User: What surface does this antibody cover on its target, a bacterial Imm33 domain-containing immunity protein?

Target: MAKKIFKLSADEIVSFVPGYGGCIASDRITVDGAPVGYMYRDAPFRPEDSGWCFLAGDEDEAYMADETKHEVYDVNTIANYDPDIVPFLDAEEGSHFARDEDGIFQPVEEDDEEEGDD

Starting design: VH: QVQLVQSGAEVRKPGASVTVSCKTSGYTSSRRGIVWVRQAPGQGLEWMGVIPSRYRLRYFAQKFKGRVTLTRDTSTSTVFMELSSLRSDDTAIYYCARNHYSEDEDEDDEVKIFWGQGTLVTVSS VL: DIVMTQSPLSLPVTPGEAASISCRSSQSPDPQTVEPFVDWYLQKPGQSPQLLIYLDSNRATGVPHRFSGSGSGTEFTLKISRVEAEDVGVYYCMQMFPTITFGQGTKVEIK

Predicted structure:
Amino acid sequence: MAKKIFKLSADEIVSFVPGYGGCIASDRITVDGAPVGYMYRDAPFRPEDSGWCFLAGDEDEAYMADETKHEVYDVNTIANYDPDIVPFLDAEEGSHFARDEDGIFQPVEEDDEEEGDD
Amino acid sequence: QVQLVQSGAEVRKPGASVTVSCKTSGYTSSRRGIVWVRQAPGQGLEWMGVIPSRYRLRYFAQKFKGRVTLTRDTSTSTVFMELSSLRSDDTAIYYCARNHYSEDEDEDDEVKIFWGQGTLVTVSS
Amino acid sequence: DIVMTQSPLSLPVTPGEAASISCRSSQSPDPQTVEPFVDWYLQKPGQSPQLLIYLDSNRATGVPHRFSGSGSGTEFTLKISRVEAEDVGVYYCMQMFPTITFGQGTKVEIK
């Protein structure tokens, strides 16, 4: 069973923004070291889930469907990888953000292509 | 009160496909994910996959990757599970389930799981 | 894939007796990821499963206080302080995040 090699060691993770709960993030961030490029807040799956998902923004469809390319983290952990997420952590359920040309997170409209087929 | 109502029993031959539907009725948060679990006769519970609320990440147990497809029709509050290339060991009761956790519904319950009634799929030659 | 291993697989009890079911995860914890939590389900004969315990130790709505959960890391336990006849059925542990895996089940029955 292969273990991931994370860009930060566990002792490099400091308590920065505790208490937001769990989130999902792609390996593009925590293993490959890319900055967060797309993030959104979905409905919490469990009581301790923040609803946040953090992506580099370059994940193709096959990568997104591969559960082994994602893990559950404390939101604090991802904030250590990319502190630029911090001002947005109180955003409401349904919020989506992507970086603009200057690398600054901006609200973006939700993409309805993620809803079910009919 | 939330209910998950599944489609009726199915009989199929090996090599065919089957689709089980799971409709949510009653008061509900439409954003919750749907989990699919099966149980072969005399066996334990086996997770198949999940269709999350709005995100495109559909996770599947490794055993079912390439054979299971999960889709959602939001206009009818219905989720569909299709299992292809059926084998006799796919004979099982198939369940859909969803969580009910919400700050919005704290007067009723804090945490609850709703299960469909189950759908028997029989694969025989 | 992750394997959840339950012990015992069969547990005959006398009403009023305490019962304990253990569950072990094959997942190797990583300090950076959230440690896996375990849920416990009861499937009574002829019924769909019902949630008893979530996130290791929290009782789901309507679950009697005689049920308690504990554990951390890879070892988890469900305890029933005083088994009643209505508690018969098969108990499953389940781990969620990022995928879902059930244990094999523990059949609890009145001897």

Advisor: It covers the target's Phe45–Arg46 loop, the strand around Val72 and a patch near Phe6. Numbering is sequential along each chain, and residues without VH or VL are the target's. All structures and outcomes here are computed, not measured.

User: VH Leu57 touches Met64 and His70, VH Asn99 hydrogen-bonds to Phe45's backbone, and VH Val111 grazes Pro47. What about phenylalanine, proline and tyrosine in their respective places?

Advisor: The predicted effect is positive, making this the working design. VH Phe57 keeps both partners, VH Pro99 meets Phe45, and VH Tyr111 covers Arg46 and Pro47. Together they probably bury more surface.

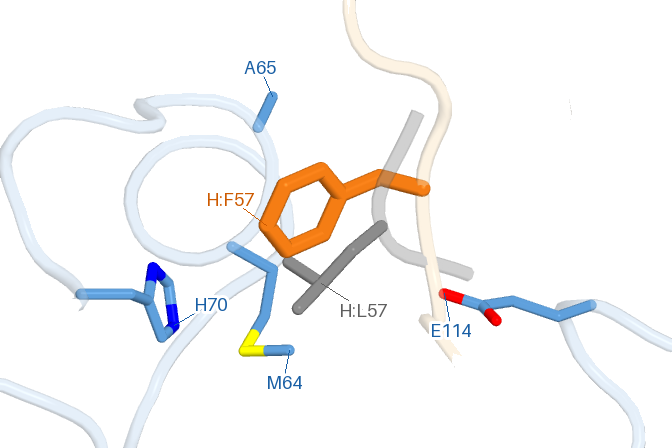
Phenylalanine (orange) in place of VH Leu57 (gray), near target Met64 and His70 (blue). The close-ups each come from a single predicted structure, whose polar contacts are dashed; only those that persist from model to model count as bonds in the text.

User: VL Gln32 contacts Phe6, Leu8 and Tyr81, VL Thr33 touches Glu71 and Tyr73, and VL Pro36 has no steady partner. Suppose they become arginine, histidine and threonine?

Advisor: The modelled interaction gets stronger, and all three carry forward. In a shifted pose, VL Arg32 spans Phe6, Ser9, Ala10, Ile13 and Thr77, while VL His33 touches Phe6 and Tyr73 and hydrogen-bonds to Glu71. VL Thr36 stays free, so the other two likely matter more.

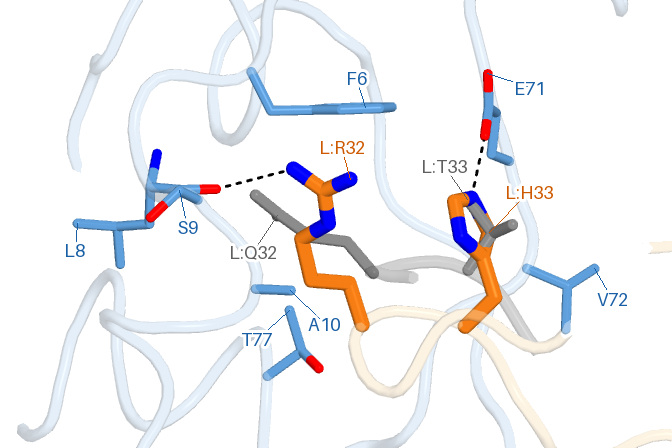
Arginine and histidine in place of VL Gln32 and Thr33, near Phe6 and Glu71.

User: What about arginine in place of VH Ser53, which hydrogen-bonds to Asp42, tryptophan in place of VL His33, Glu71's partner, and tyrosine in place of VL Phe37, against Glu48?

Advisor: This is predicted to diminish binding. VH Arg53 gains a salt bridge to Asp42 and VL Tyr37 keeps Glu48, but VL Trp33 loses the Glu71 hydrogen bond, a possible cause.

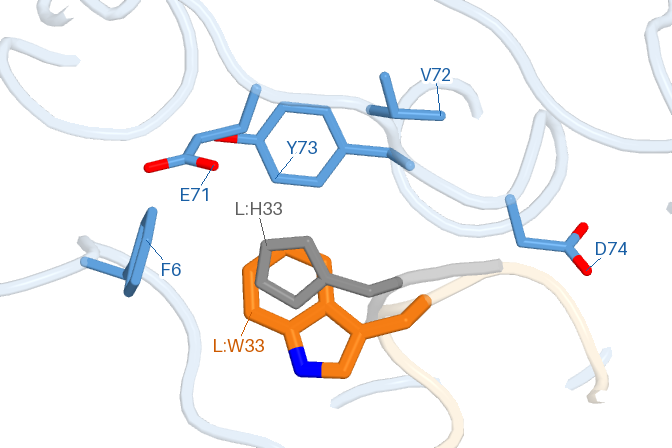
Tryptophan in place of VL His33, near Phe6, Glu71 and Tyr73.

User: VH Tyr55 contacts Tyr40, Asp42 and His96, VH Tyr101 covers Pro44 through Pro47, and VL Arg32 spans the Phe6 patch. What if they become phenylalanine, asparagine and lysine?

Advisor: The variant is predicted to bind far more weakly. VH Phe55 moves toward Ile24 and Met64, VH Asn101 only brushes Pro44, and VL Lys32 loses Ser9, Ala10 and Ile13. The lost coverage probably adds up.

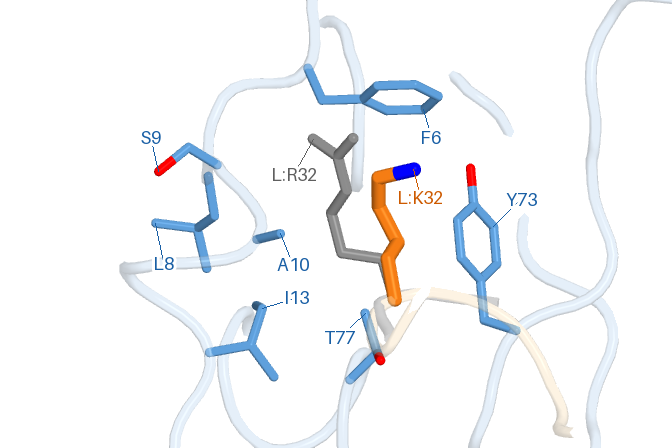
Lysine in place of VL Arg32, near Phe6, Ala10 and Ile13.

User: And lysine in place of VL Arg32 with asparagine in place of VL His33, both neighbors of Phe6?

Advisor: The predicted effect is strongly negative, with no reliable pose to explain it. Keeping the positive charge seems insufficient for this pair.

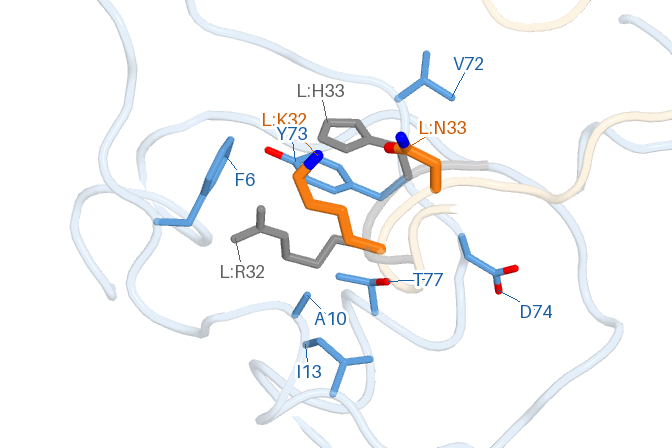
Lysine and asparagine in place of VL Arg32 and His33, near Phe6 and Tyr73.

User: VH Ser53 bonds to Asp42, VH Pro99 touches Phe45, and VH Tyr111 contacts Arg46 and Pro47. How do asparagine, arginine and isoleucine fare there?

Advisor: They are predicted to destabilize the complex greatly, and the binder's placement becomes uncertain. Arginine may fit poorly beside nonpolar Phe45, but no single change is isolated.

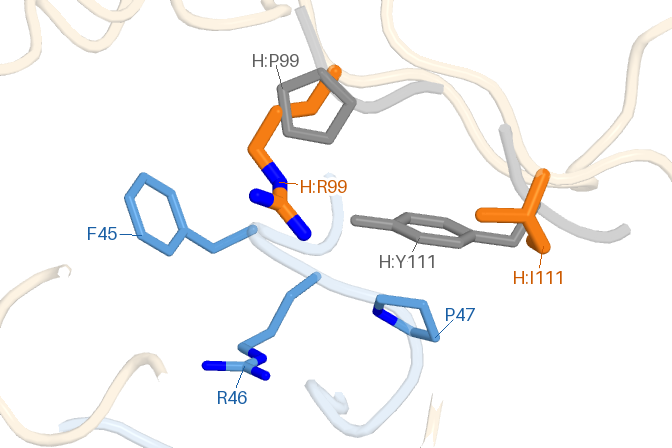
Isoleucine and arginine in place of VH Tyr111 and Pro99, near Phe45, Arg46 and Pro47.

User: What about aspartate in place of VH Tyr55, against Tyr40 and Asp42, and glutamine in place of VL Arg32, on the Phe6 patch?

Advisor: The modelled interaction gets weaker. The pose shifts, and VH Asp55 holds no steady contact, perhaps repelled by this acidic target. VL Gln32 keeps its hydrogen bonds but covers less.

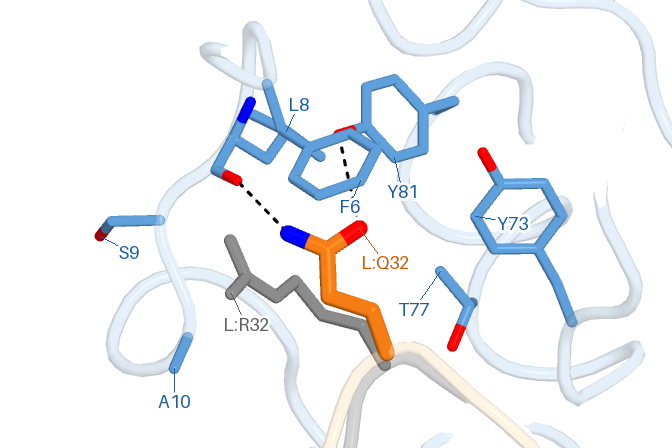
Glutamine in place of VL Arg32, near Phe6, Leu8 and Thr77.

User: Consider threonine in place of VH Phe57, which touches Met64, Glu67 and His70, and methionine in place of VL Pro31, against Ala10.

Advisor: That is predicted to diminish binding sharply, leaving no trustworthy pose. Threonine may be too small to fill the ring's space, and losing proline may loosen the VL loop.

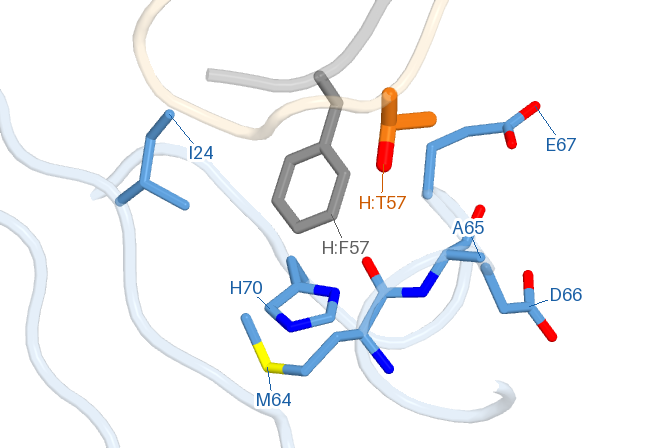
Threonine in place of VH Phe57, near Met64 and His70, with the variant laid onto the earlier pose.

User: VH Arg56 contacts Ile24, Asp49, Gly51 and Cys53, VH Tyr111 hydrogen-bonds to Arg46, and VL Pro31 touches Ala10. What if they become alanine, phenylalanine and glutamine?

Advisor: The predicted effect is negative. VH Ala56 touches only Ala65, giving up a salt bridge to Asp49. VH Phe111 keeps its packing without the hydrogen bond, and VL Gln31 makes only glancing contacts. Each could contribute.

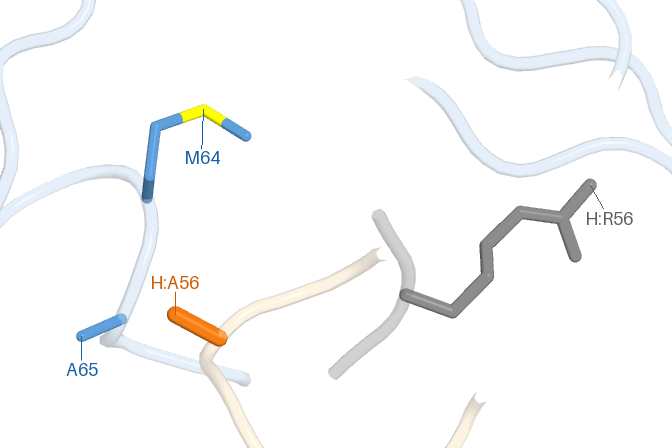
Alanine in place of VH Arg56, near Met64 and Ala65, with the old binder laid onto the new pose.

User: How about aspartate in place of VL Tyr54, on Pro47, and tyrosine in place of VL Leu55, on Pro47 and Glu48?

Advisor: The modelled interaction gets much weaker. VL Asp54 grazes Arg46, and VL Tyr55 keeps only Glu48. Both let go of Pro47, whose ring probably favors nonpolar cover.

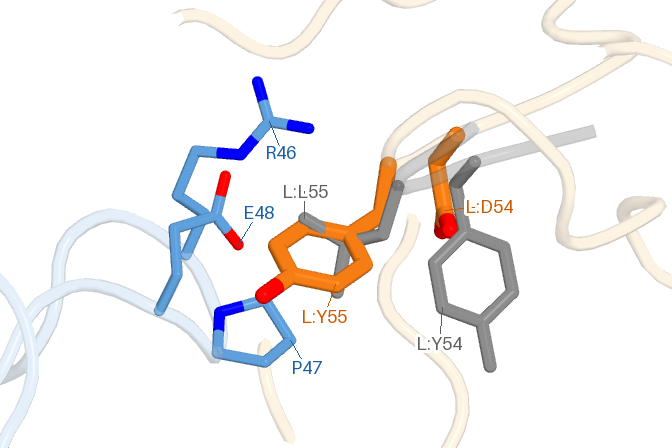
Aspartate and tyrosine in place of VL Tyr54 and Leu55, near Arg46, Pro47 and Glu48.

User: And glutamate in place of VH Tyr111, on Arg46 and Pro47, with asparagine in place of VL Met96, on Phe45 and Arg46?

Advisor: This variant is predicted to bind more weakly. VL Asn96 hydrogen-bonds to Arg46, but VH Glu111 finds no lasting partner despite that nearby positive charge. Losing the aromatic ring may be the cost.

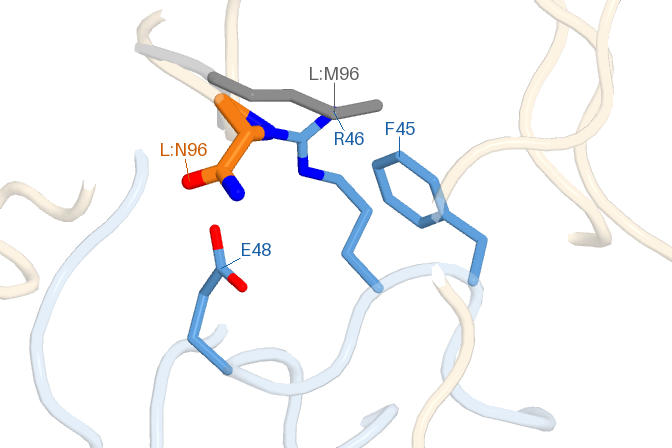
Asparagine in place of VL Met96, near Phe45 and Arg46.

User: What about glycine in place of both VL Met96, on Phe45 and Arg46, and VH Thr28, which has no steady contact?

Advisor: The pair is predicted to stabilize the complex and joins the working design. VL Gly96 bonds to Arg46 through its backbone, and VL Phe97 reaches Phe45, perhaps given more room. VH Gly28 stays unengaged.

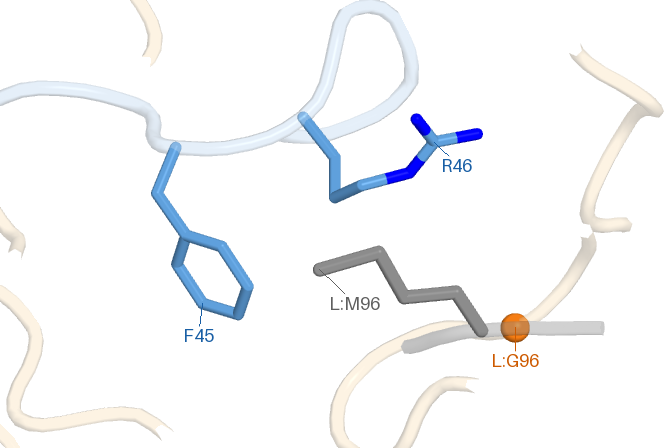
Glycine in place of VL Met96, near Phe45 and Arg46.

User: Suppose glutamate in place of VL Arg32, on the Phe6 patch, and asparagine in place of VL Thr36, which brushes Glu48?

Advisor: These are predicted to diminish binding. VL Glu32 holds Ala10 but loses Phe6, Ser9 and Ile13, and VL Asn36 has no steady partner. Shorter reach and a negative charge near Asp74 are plausible causes.

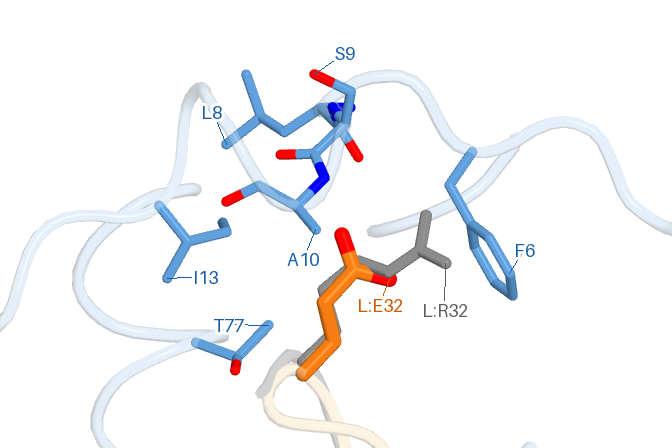
Glutamate in place of VL Arg32, near Phe6, Ala10 and Thr77.

User: And glycine in place of VH Tyr55, which contacts Tyr40, Asp42, His96 and Glu110, with glutamine in place of VL Arg32, against Phe6 and Ile13?

Advisor: The predicted effect is negative. VH Gly55 merely skims Tyr40 and Glu114, and VL Gln32 keeps Ile13 but loses Phe6. Both sites seem to favor bulk.

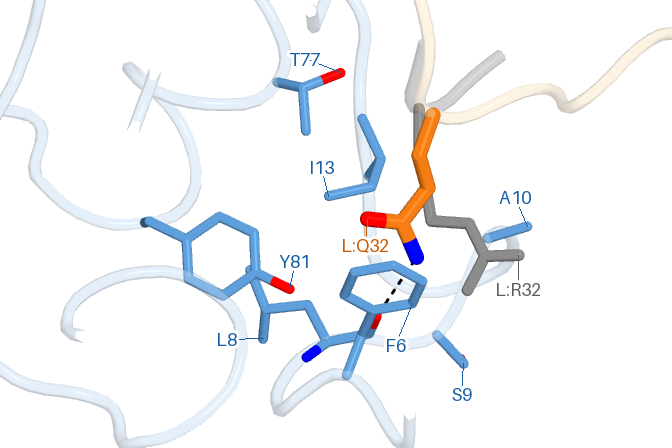
Glutamine in place of VL Arg32, near Phe6, Leu8 and Ile13.

User: What about leucine in place of VH Ser53, Asp42's hydrogen-bond partner, and asparagine in place of VH Ser30, which lacks steady contacts?

Advisor: They are predicted to boost binding, and both are kept. VH Leu53 meets Phe45, VH Arg54 gains Ile24 and Tyr40, and VH Asn30 stays free. Nonpolar contact with Phe45 may suit this position better than the polar side chains tried.

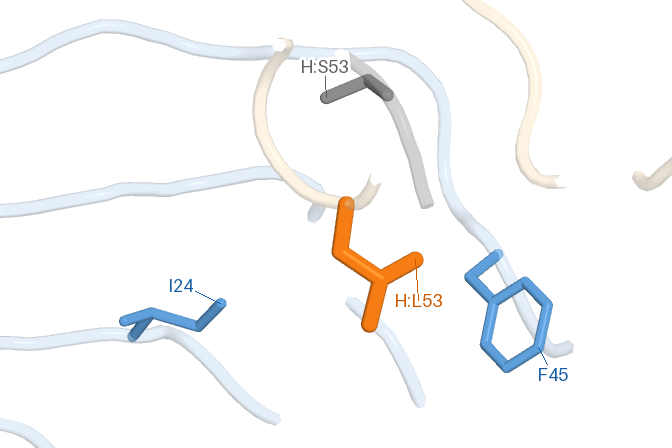
Leucine in place of VH Ser53, near Ile24 and Phe45, with the old binder laid onto the new pose.

User: Which design comes out best, and what does this target want?

Advisor: That last variant is predicted to bind far more tightly than the start, with a confidently modelled interface.

Final design: VH: QVQLVQSGAEVRKPGASVTVSCKTSGYGSNRRGIVWVRQAPGQGLEWMGVIPLRYRFRYFAQKFKGRVTLTRDTSTSTVFMELSSLRSDDTAIYYCARPHYSEDEDEDDEYKIFWGQGTLVTVSS VL: DIVMTQSPLSLPVTPGEAASISCRSSQSPDPRHVETFVDWYLQKPGQSPQLLIYLDSNRATGVPHRFSGSGSGTEFTLKISRVEAEDVGVYYCMQGFPTITFGQGTKVEIK

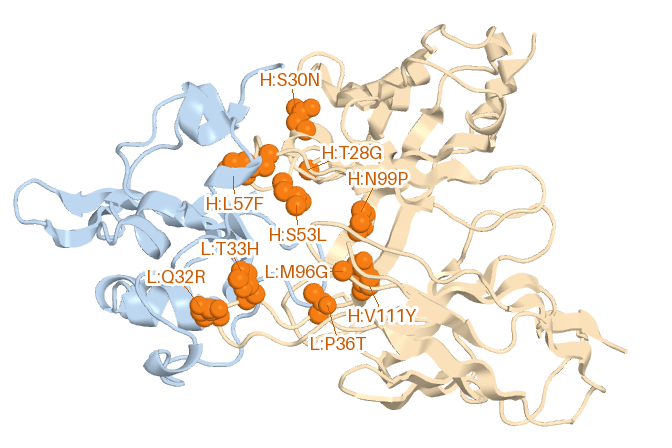
The final complex, target pale blue and binder pale orange, with changed side chains as orange spheres.

The changes came in groups, so individual roles are inferred. The predictions favor nonpolar residues around Phe45, including VH Leu53, VH Pro99 and VL Phe97, with glycine at neighboring VL 96. They favor tyrosines at VH 101, VH 111 and VL 54 over Pro44 and Pro47, VH Tyr55 against Tyr40, and VH Phe57 against Met64 and His70.

The Phe6 patch suits the long VL Arg32, with VL His33 bonding to Glu71. Salt bridges join VH Arg54 to Asp49 and VL Asp39 to Arg46. The predictions disfavor shortening VL Arg32 or trading the contacting aromatic rings for small or acidic side chains.